Engineer: The target is a DUF1993 domain-containing protein from Erythrobacteraceae, possibly just one domain of it.

Target sequence: MSFSLYEAIVPTMIQILQAGQGWIASAKSCGIAEEELAQTRLIEDMLPFSYQARSMITHSVGAIEGARKGSFSPDLEEAPTDLETMRLALGAAENTMRALSKGEVDSFIDGEMHFTFPAREIDIPFATEDFLLSFSQPNFFFHATTAYGILRMKGVKLGKTAFMGQLRTTLS

Starting 77-residue minibinder: EKVYEVEIKAKDKEEAYKLIDAINKAYELAKKKYGPKAGKIFAYPRAFITPDGNALYLIKEKYIEEMERALEEVLGE

Structure prediction before any mutation:
């Protein structure tokens, strides 16, 4: 019926999580050296492919978990380095996002949550919808684009349409 | 090297979240035993909710029994 928070974030995150599985499938098809790829950085002061790809899950499924509990912190877990694990994890994340109801996501509106990083004594309050729209969504795309860019840099044949995945057209 | 998806059926949302908690605690027990490399050992140290409302986790083949033992410990059975 109405466009709200759910429509603003969930369908597009699903779209890009699904697309990312395809990028990884392409990387596997061309026989890329997986451990080398996992450690490849776009530039020295940016984190490697493994971190970039995993962060698509951090800023989608992890963001929703943060909204539920009222708190989100950086993901310090070591990222998987093999492509099959990452492909399966992105698929599981896509399916988790597909399991979300509009009612639950829209219920986050007017809530409060905190970005926290205790090691740095950081605690920043947000309206929950503003966290999802101004922190989570930009981070999700930043890391997705960076992961995609590293694959292109390593010679994986991917076009812009592979990045975009399945658009939501009105064609039937 | 093979990675498996293991799905545990839940009767409702409340049970699914309890299973997610148990799986995540099992990963934390593994981290205490194996140190910071536990994520590489088990595949991906995060549980997921499936569209059917079940719990799902990823595990490398040779560690399936270790994960099952950890889950039994956490669930208290």
């Amino acid at each position: 019926m109405s466009f709200s928070l759910y429509e603003a974030i969930v369908p597009t995150m699903i779209q890009i999580l699904q697309a990312g599985q395809g990028w990884i499938a392409s990387a596997k098809s061309c026989g890329i050296a997986e451990e080398e790829l996992a450690q490849t950085r776009l530039i020295e002061d940016m984190l490697p492919f493994s971190y970039q790809a995993r962060s698509m899950i951090t800023h989608s499924v992890g963001a929703i978990e943060g909204a539920r509990k009222g708190s989100f912190s950086p993901d310090l877990e070591e990222a998987p380095t093999d492509l099959e694990t990452m492909r399966l994890a992105l698929g599981a994340a896509e399916n988790t996002m597909r399991a979300l109801s509009k009612g639950e996501v829209d219920s986050f509106i007017d809530g409060e949550m905190h970005f926290t990083f205790p090691a740095r004594e950081i605690d920043i309050p947000f309206a929950t919808e503003d966290f999802l729209l101004s922190f989570s969504q930009p981070n999700f795309f930043f890391h997705a684009t960076t992961a995609y860019g590293i694959l292109r840099m390593k010679g994986v044949k991917l076009g812009k349409t592979a990045f975009m995945g399945q658009l939501r057209t009105t064609l039937s | 090297e093979k990675v498996y998806e293991v799905e545990i059926k839940a009767k409702d949302k409340e049970e699914a979240y309890k299973l997610i908690d148990a799986i995540n605690k099992a990963y934390e027990l593994a981290k205490k035993k194996y140190g910071p490399k536990a994520g590489k050992i088990f595949a991906y140290p995060r549980a997921f909710i499936t569209p059917d409302g079940n719990a799902l986790y990823l595990i490398k083949e040779k560690y399936i029994e270790e994960m099952e033992r950890a889950l039994e410990e956490v669930l208290g059975e």

Where is the site?

Analyst: It spans helical target residues, including Ile57, Glu65, Leu88 and Ala92, and an acidic loop from Glu77 to Asp82. All structures and binding effects here are computed, not measured. Each variant is compared with the baseline, the best design so far.

Engineer: What happens with binder edits Phe48 to His and Leu58 to Ala?

Analyst: The pair is computed to be strongly unfavorable, with no reliable placement. These binder strand residues originally cover target Ala92 and Ala93, and Leu88 and Ala89, respectively. A polar ring and a short side chain probably cover that nonpolar patch poorly.

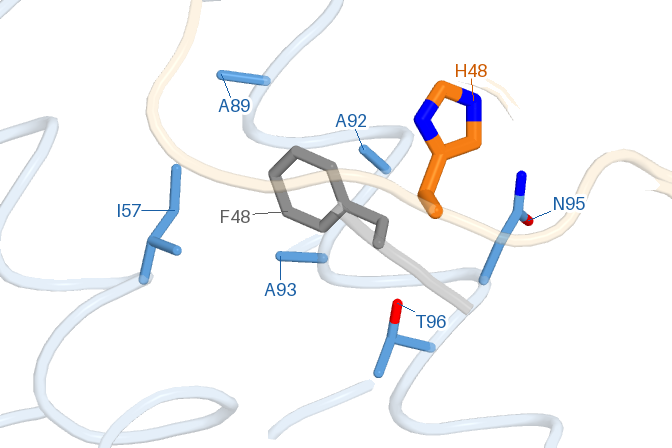
Phe48 to His near target Ala92 and Ala93, with the old side chain gray, the new orange and target residues blue. Each close-up shows one of several predicted models, with close polar atoms joined by dashes; the text follows the consensus of the predictions, so the two can differ.

Engineer: And Tyr17 to Ile with Leu58 to Trp?

Analyst: Predicted stability is about unchanged. Ile17, in the binder's first helix, still touches target Arg68 but cannot hydrogen-bond to it. Trp58 adds target Ala92, while binder Val3 and Glu5 leave target Leu88. Gains and losses may cancel, so the baseline stays.

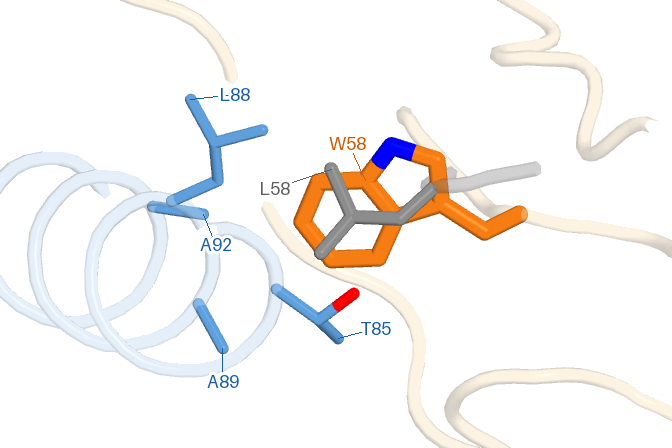
Leu58 to Trp beside target Leu88, Ala89 and Ala92.

Engineer: Ile49 to Asn with Leu58 to Ala?

Analyst: This is predicted to destabilize the complex severely, leaving the binding geometry uncertain. Binder Ile49 bonds to target Thr96 through its backbone, which Asn could also do, so suspicion falls on the recurring Ala58.

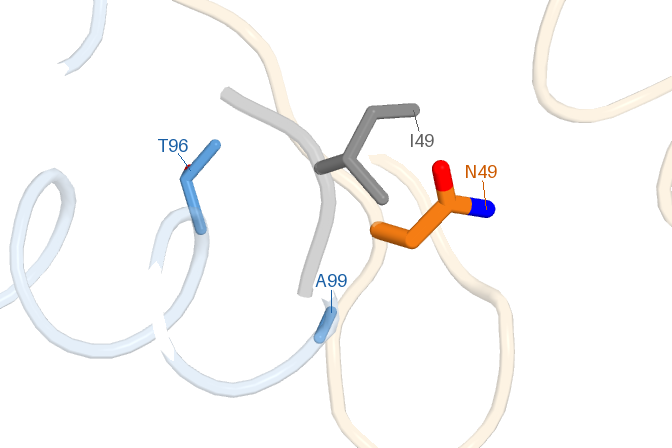
Ile49 to Asn near target Thr96 and Ala99.

Engineer: What about Lys31 to Arg with Leu58 to Ser?

Analyst: That variant is computed to be highly unfavorable and cannot be placed reliably. Arg preserves the charge that binder Lys31 pairs with target Glu77. Small, polar Ser seems the likelier problem, since it faces hydrophobic target Leu88.

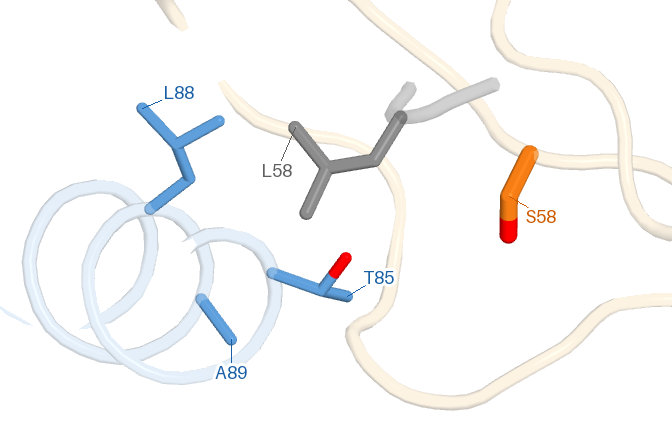
Leu58 to Ser beside target Leu88 and Ala89.

Engineer: Glu5 to Lys with Arg46 to Gln?

Analyst: Together they are predicted to destabilize the complex. Binder Lys5 still rests on target Leu88. In the binder's loop, Gln46 replaces a salt bridge to target Glu65 with a hydrogen bond, and the missing charge may matter.

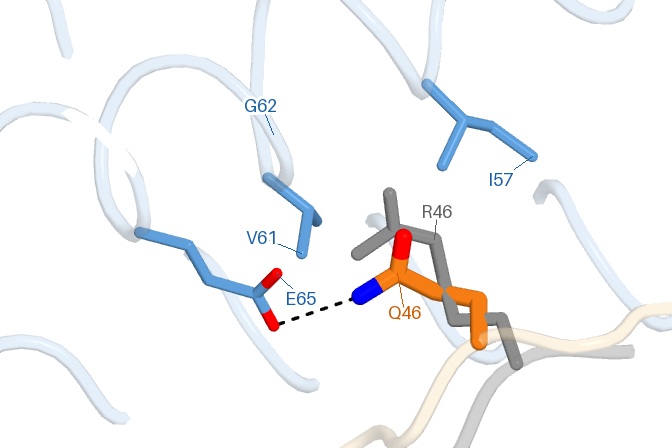
Arg46 to Gln near target Val61 and Glu65.

Engineer: How do Val3 to Leu and Arg46 to Asn fare?

Analyst: They are computed to be very unfavorable, with no dependable binding arrangement. Short, neutral Asn cannot form a salt bridge with target Glu65, and a larger residue in the binder's first strand might crowd target Leu88.

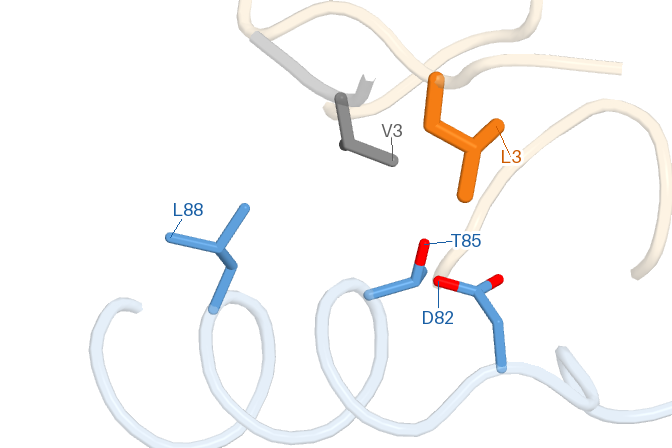
Val3 to Leu near target Thr85 and Leu88.

Engineer: Ala43 to Val with Pro51 to Asn?

Analyst: The combination is computed to be unfavorable. Binder Val43 gains contact with target Thr85, but Asn51 only grazes target Asn95, where proline sat snugly. Losing proline's rigidity may also loosen that binder loop.

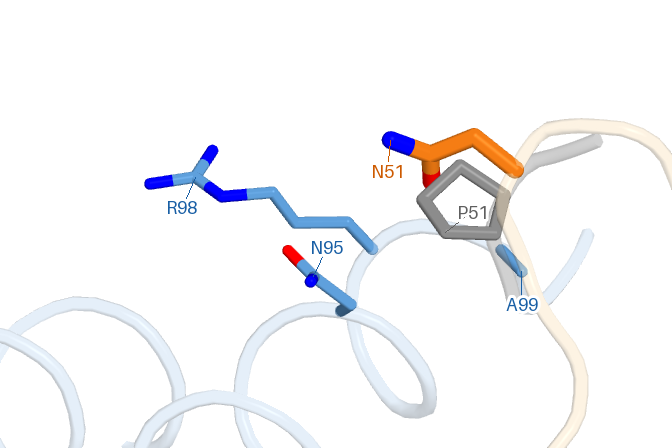
Pro51 to Asn near target Asn95, Arg98 and Ala99.

Engineer: Lys40 to Leu with Leu56 to Ile?

Analyst: These edits are predicted to destabilize the complex. Leu40, in the binder's second helix, lies against target Glu78, Ala79 and Pro80 but forfeits the salt bridge to Glu78. Binder Ile56 loses a faint contact with target Ala92. The lost charge pair is a plausible cost.

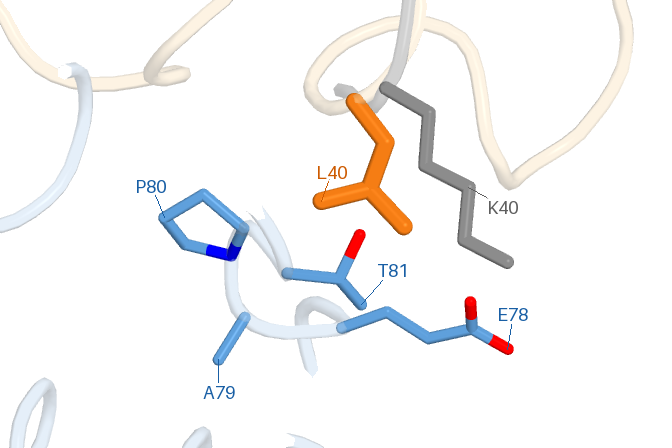
Lys40 to Leu beside target Glu78, Ala79 and Pro80.

Engineer: Gly39 to Ser with Leu58 to Ile?

Analyst: This pair is computed to be favorable and becomes the baseline. Binder Ile58 keeps hydrophobic contact with target Leu88 and Ala89, and Ser39 brushes target Glu78. Binder Tyr27 gains a hydrogen bond to target Glu77, yet Arg46 loses its bridge to target Glu65, so the contacts only partly explain the gain.

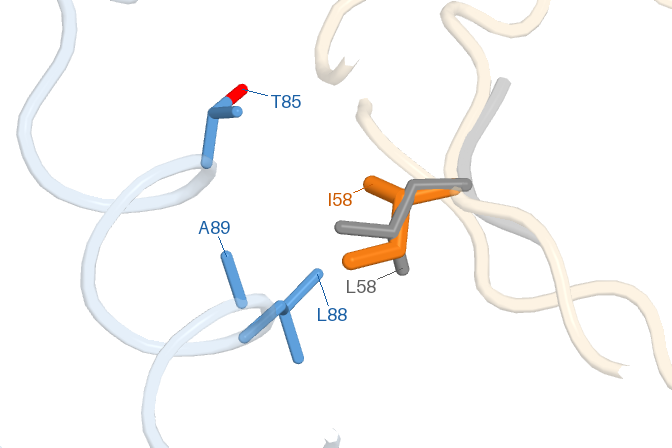
Leu58 to Ile beside target Leu88 and Ala89.

Engineer: Ala43 to Gly with Arg46 to Lys?

Analyst: They are predicted to stabilize the complex, and both carry forward. In the baseline, binder Arg46 pairs with target Asp75 but sits near positively charged target Arg54. Lys46 bridges to target Glu65 instead, perhaps easing repulsion. Binder Gly43 remains marginal to the interface, while Lys60 gains a salt bridge to target Asp82.

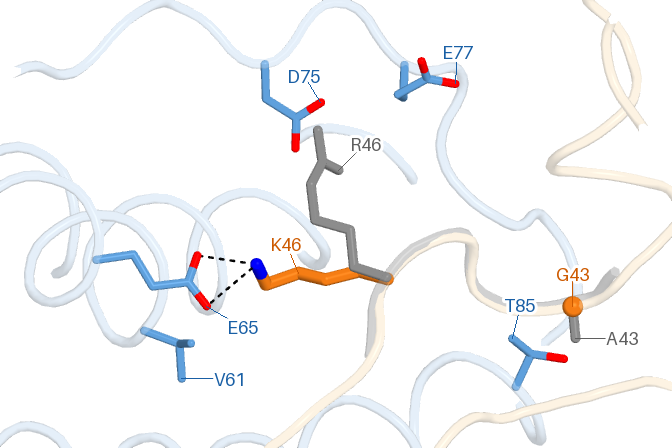
Arg46 to Lys and Ala43 to Gly with target Glu65, Asp75 and Thr85.

Engineer: Ala47 to Gly with Ile49 to Leu?

Analyst: The variant is computed to be favorable, making it the new baseline. Binder position 47 makes no lasting target contact either way, and Leu49 retains the backbone bond to target Thr96. The contacts do not explain the improvement.

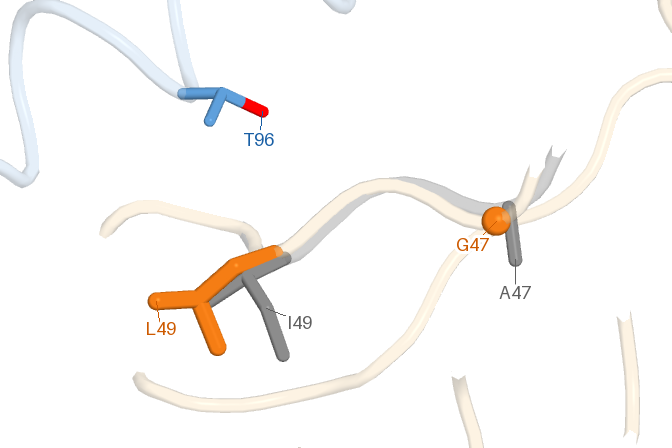
Ile49 to Leu and Ala47 to Gly with target Thr96.

Engineer: Leu56 to Gly with Lys60 to Val?

Analyst: The complex is predicted to be destabilized. Binder Val60 cannot keep the salt bridge to target Asp82, and Gly56 loses its light touch on target Ala92, possibly loosening the binder's third strand. The binder shifts, making new contacts with target Glu77 and Glu78 that apparently do not compensate.

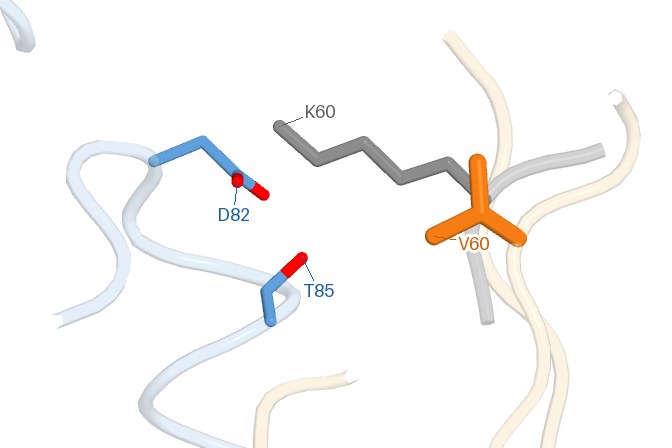
Lys60 to Val near target Asp82 and Thr85.

Engineer: What do Lys46 to Ala and Leu49 to Lys do?

Analyst: They are predicted to destabilize the complex greatly. Binder Ala46 gives up both contact with target Val61 and the bridge to Glu65. Lys49 keeps the backbone bond to target Thr96, which points toward position 46 without isolating it.

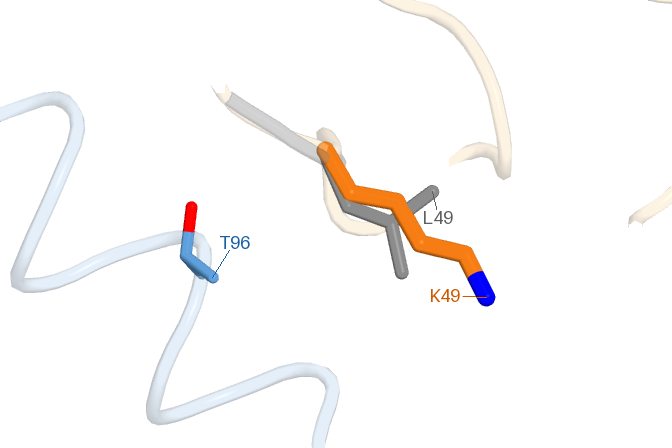
Leu49 to Lys beside target Thr96.

Engineer: Lys31 to Tyr with Gly47 to His?

Analyst: The effect is computed to be strongly unfavorable, and the binder's position becomes uncertain. Tyr lacks the charge to pair with target Glu77, and bulky His could disturb the binder loop between Lys46 and Phe48.

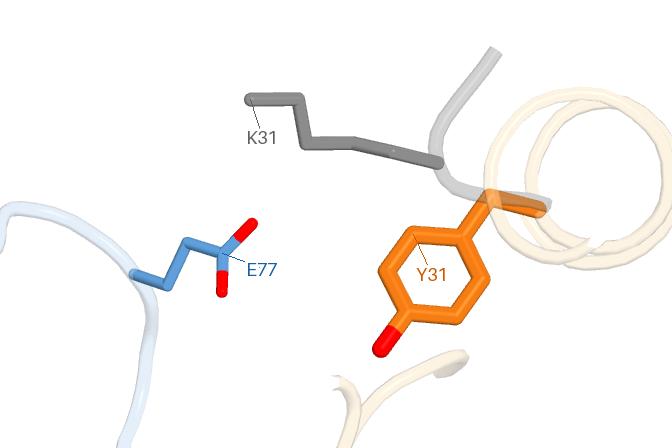
Lys31 to Tyr near target Glu77.

Engineer: Lys37 to Arg with Lys40 to Leu?

Analyst: This is computed to be roughly neutral, so the baseline stands. Binder Leu40 again loses the bridge to target Glu78, resting on Pro80 and Thr81, but Arg37 now supplies one. That suggests the charge can come from either position on this binder helix.

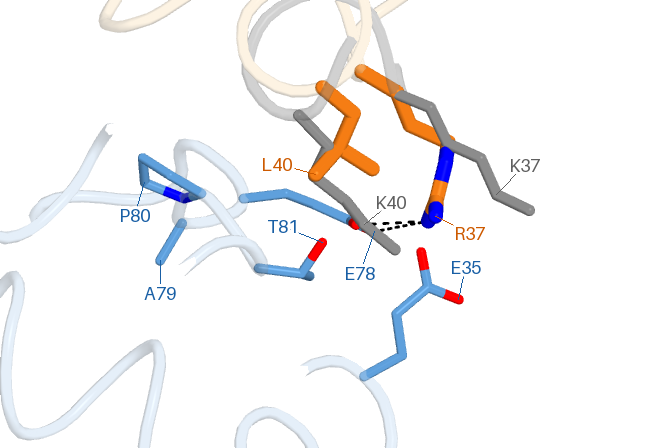
Lys40 to Leu and Lys37 to Arg with target Glu78, Pro80 and Thr81.

Engineer: Met67 to Phe with Val74 to Ala?

Analyst: Little change in stability is predicted, and neither edit is kept. Both lie in the binder's third helix, with no persistent target contact before or after.

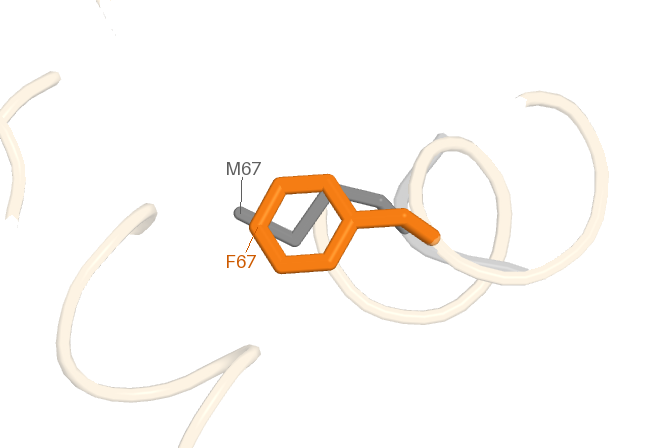
Met67 to Phe, with no target residue close enough to draw.

Engineer: Val3 to Ala with Phe48 to Met?

Analyst: A large destabilization of the complex is predicted. Binder Ala3 trades target Glu84 and Leu88 for Thr85. Met48 keeps only target Ala92, whereas the ring also reached Ile57 and Ala93. Reduced nonpolar coverage probably explains the drop.

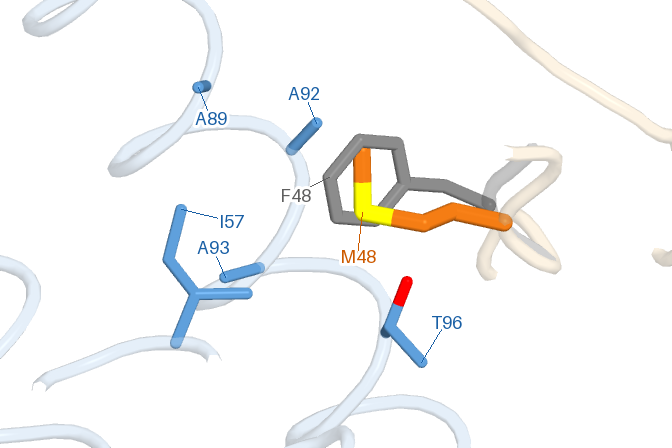
Phe48 to Met near target Ile57, Ala92 and Ala93.

Engineer: Which design is best overall?

Analyst: The one combining Gly39 to Ser, Ala43 to Gly, Arg46 to Lys, Ala47 to Gly, Ile49 to Leu and Leu58 to Ile. It is predicted to form a far more stable complex than the starting design, with a confidently modelled interface.

Final sequence: EKVYEVEIKAKDKEEAYKLIDAINKAYELAKKKYGPKASKIFGYPKGFLTPDGNALYIIKEKYIEEMERALEEVLGE

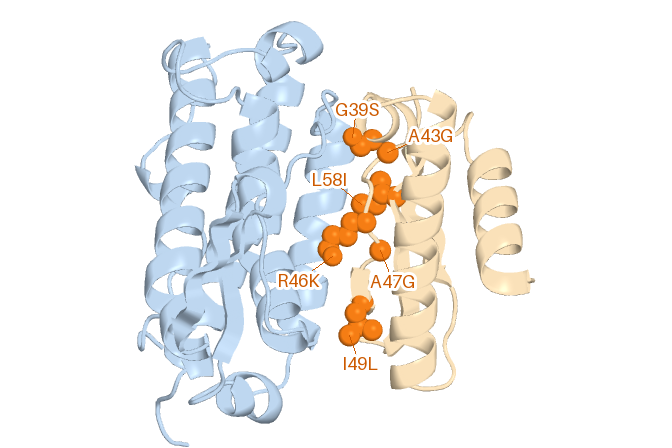
The whole final complex, target pale blue and binder pale orange, with side chains that differ from the start as orange spheres.

Engineer: What does this target want from a binder?

Analyst: The predictions favor a hydrophobic center ringed by positive charges, though paired edits leave individual contributions uncertain. The center uses a substantial nonpolar side chain at binder position 58 against target Leu88 and Ala89, Phe48 over target Ile57, Ala92 and Ala93, and Val3 on target Leu88. Binder Tyr44, never varied, also covers target Ile57 and Pro80, while position 49 bonds to target Thr96 through its backbone.

Around that center, the predictions favor binder Lys46 at target Glu65, Lys31 at Glu77, Lys60 at Asp82, and a positive residue at binder position 37 or 40 for Glu78. They argue against small or polar residues at binder position 58, replacing Phe48 with His or Met, and removing those charges without a substitute.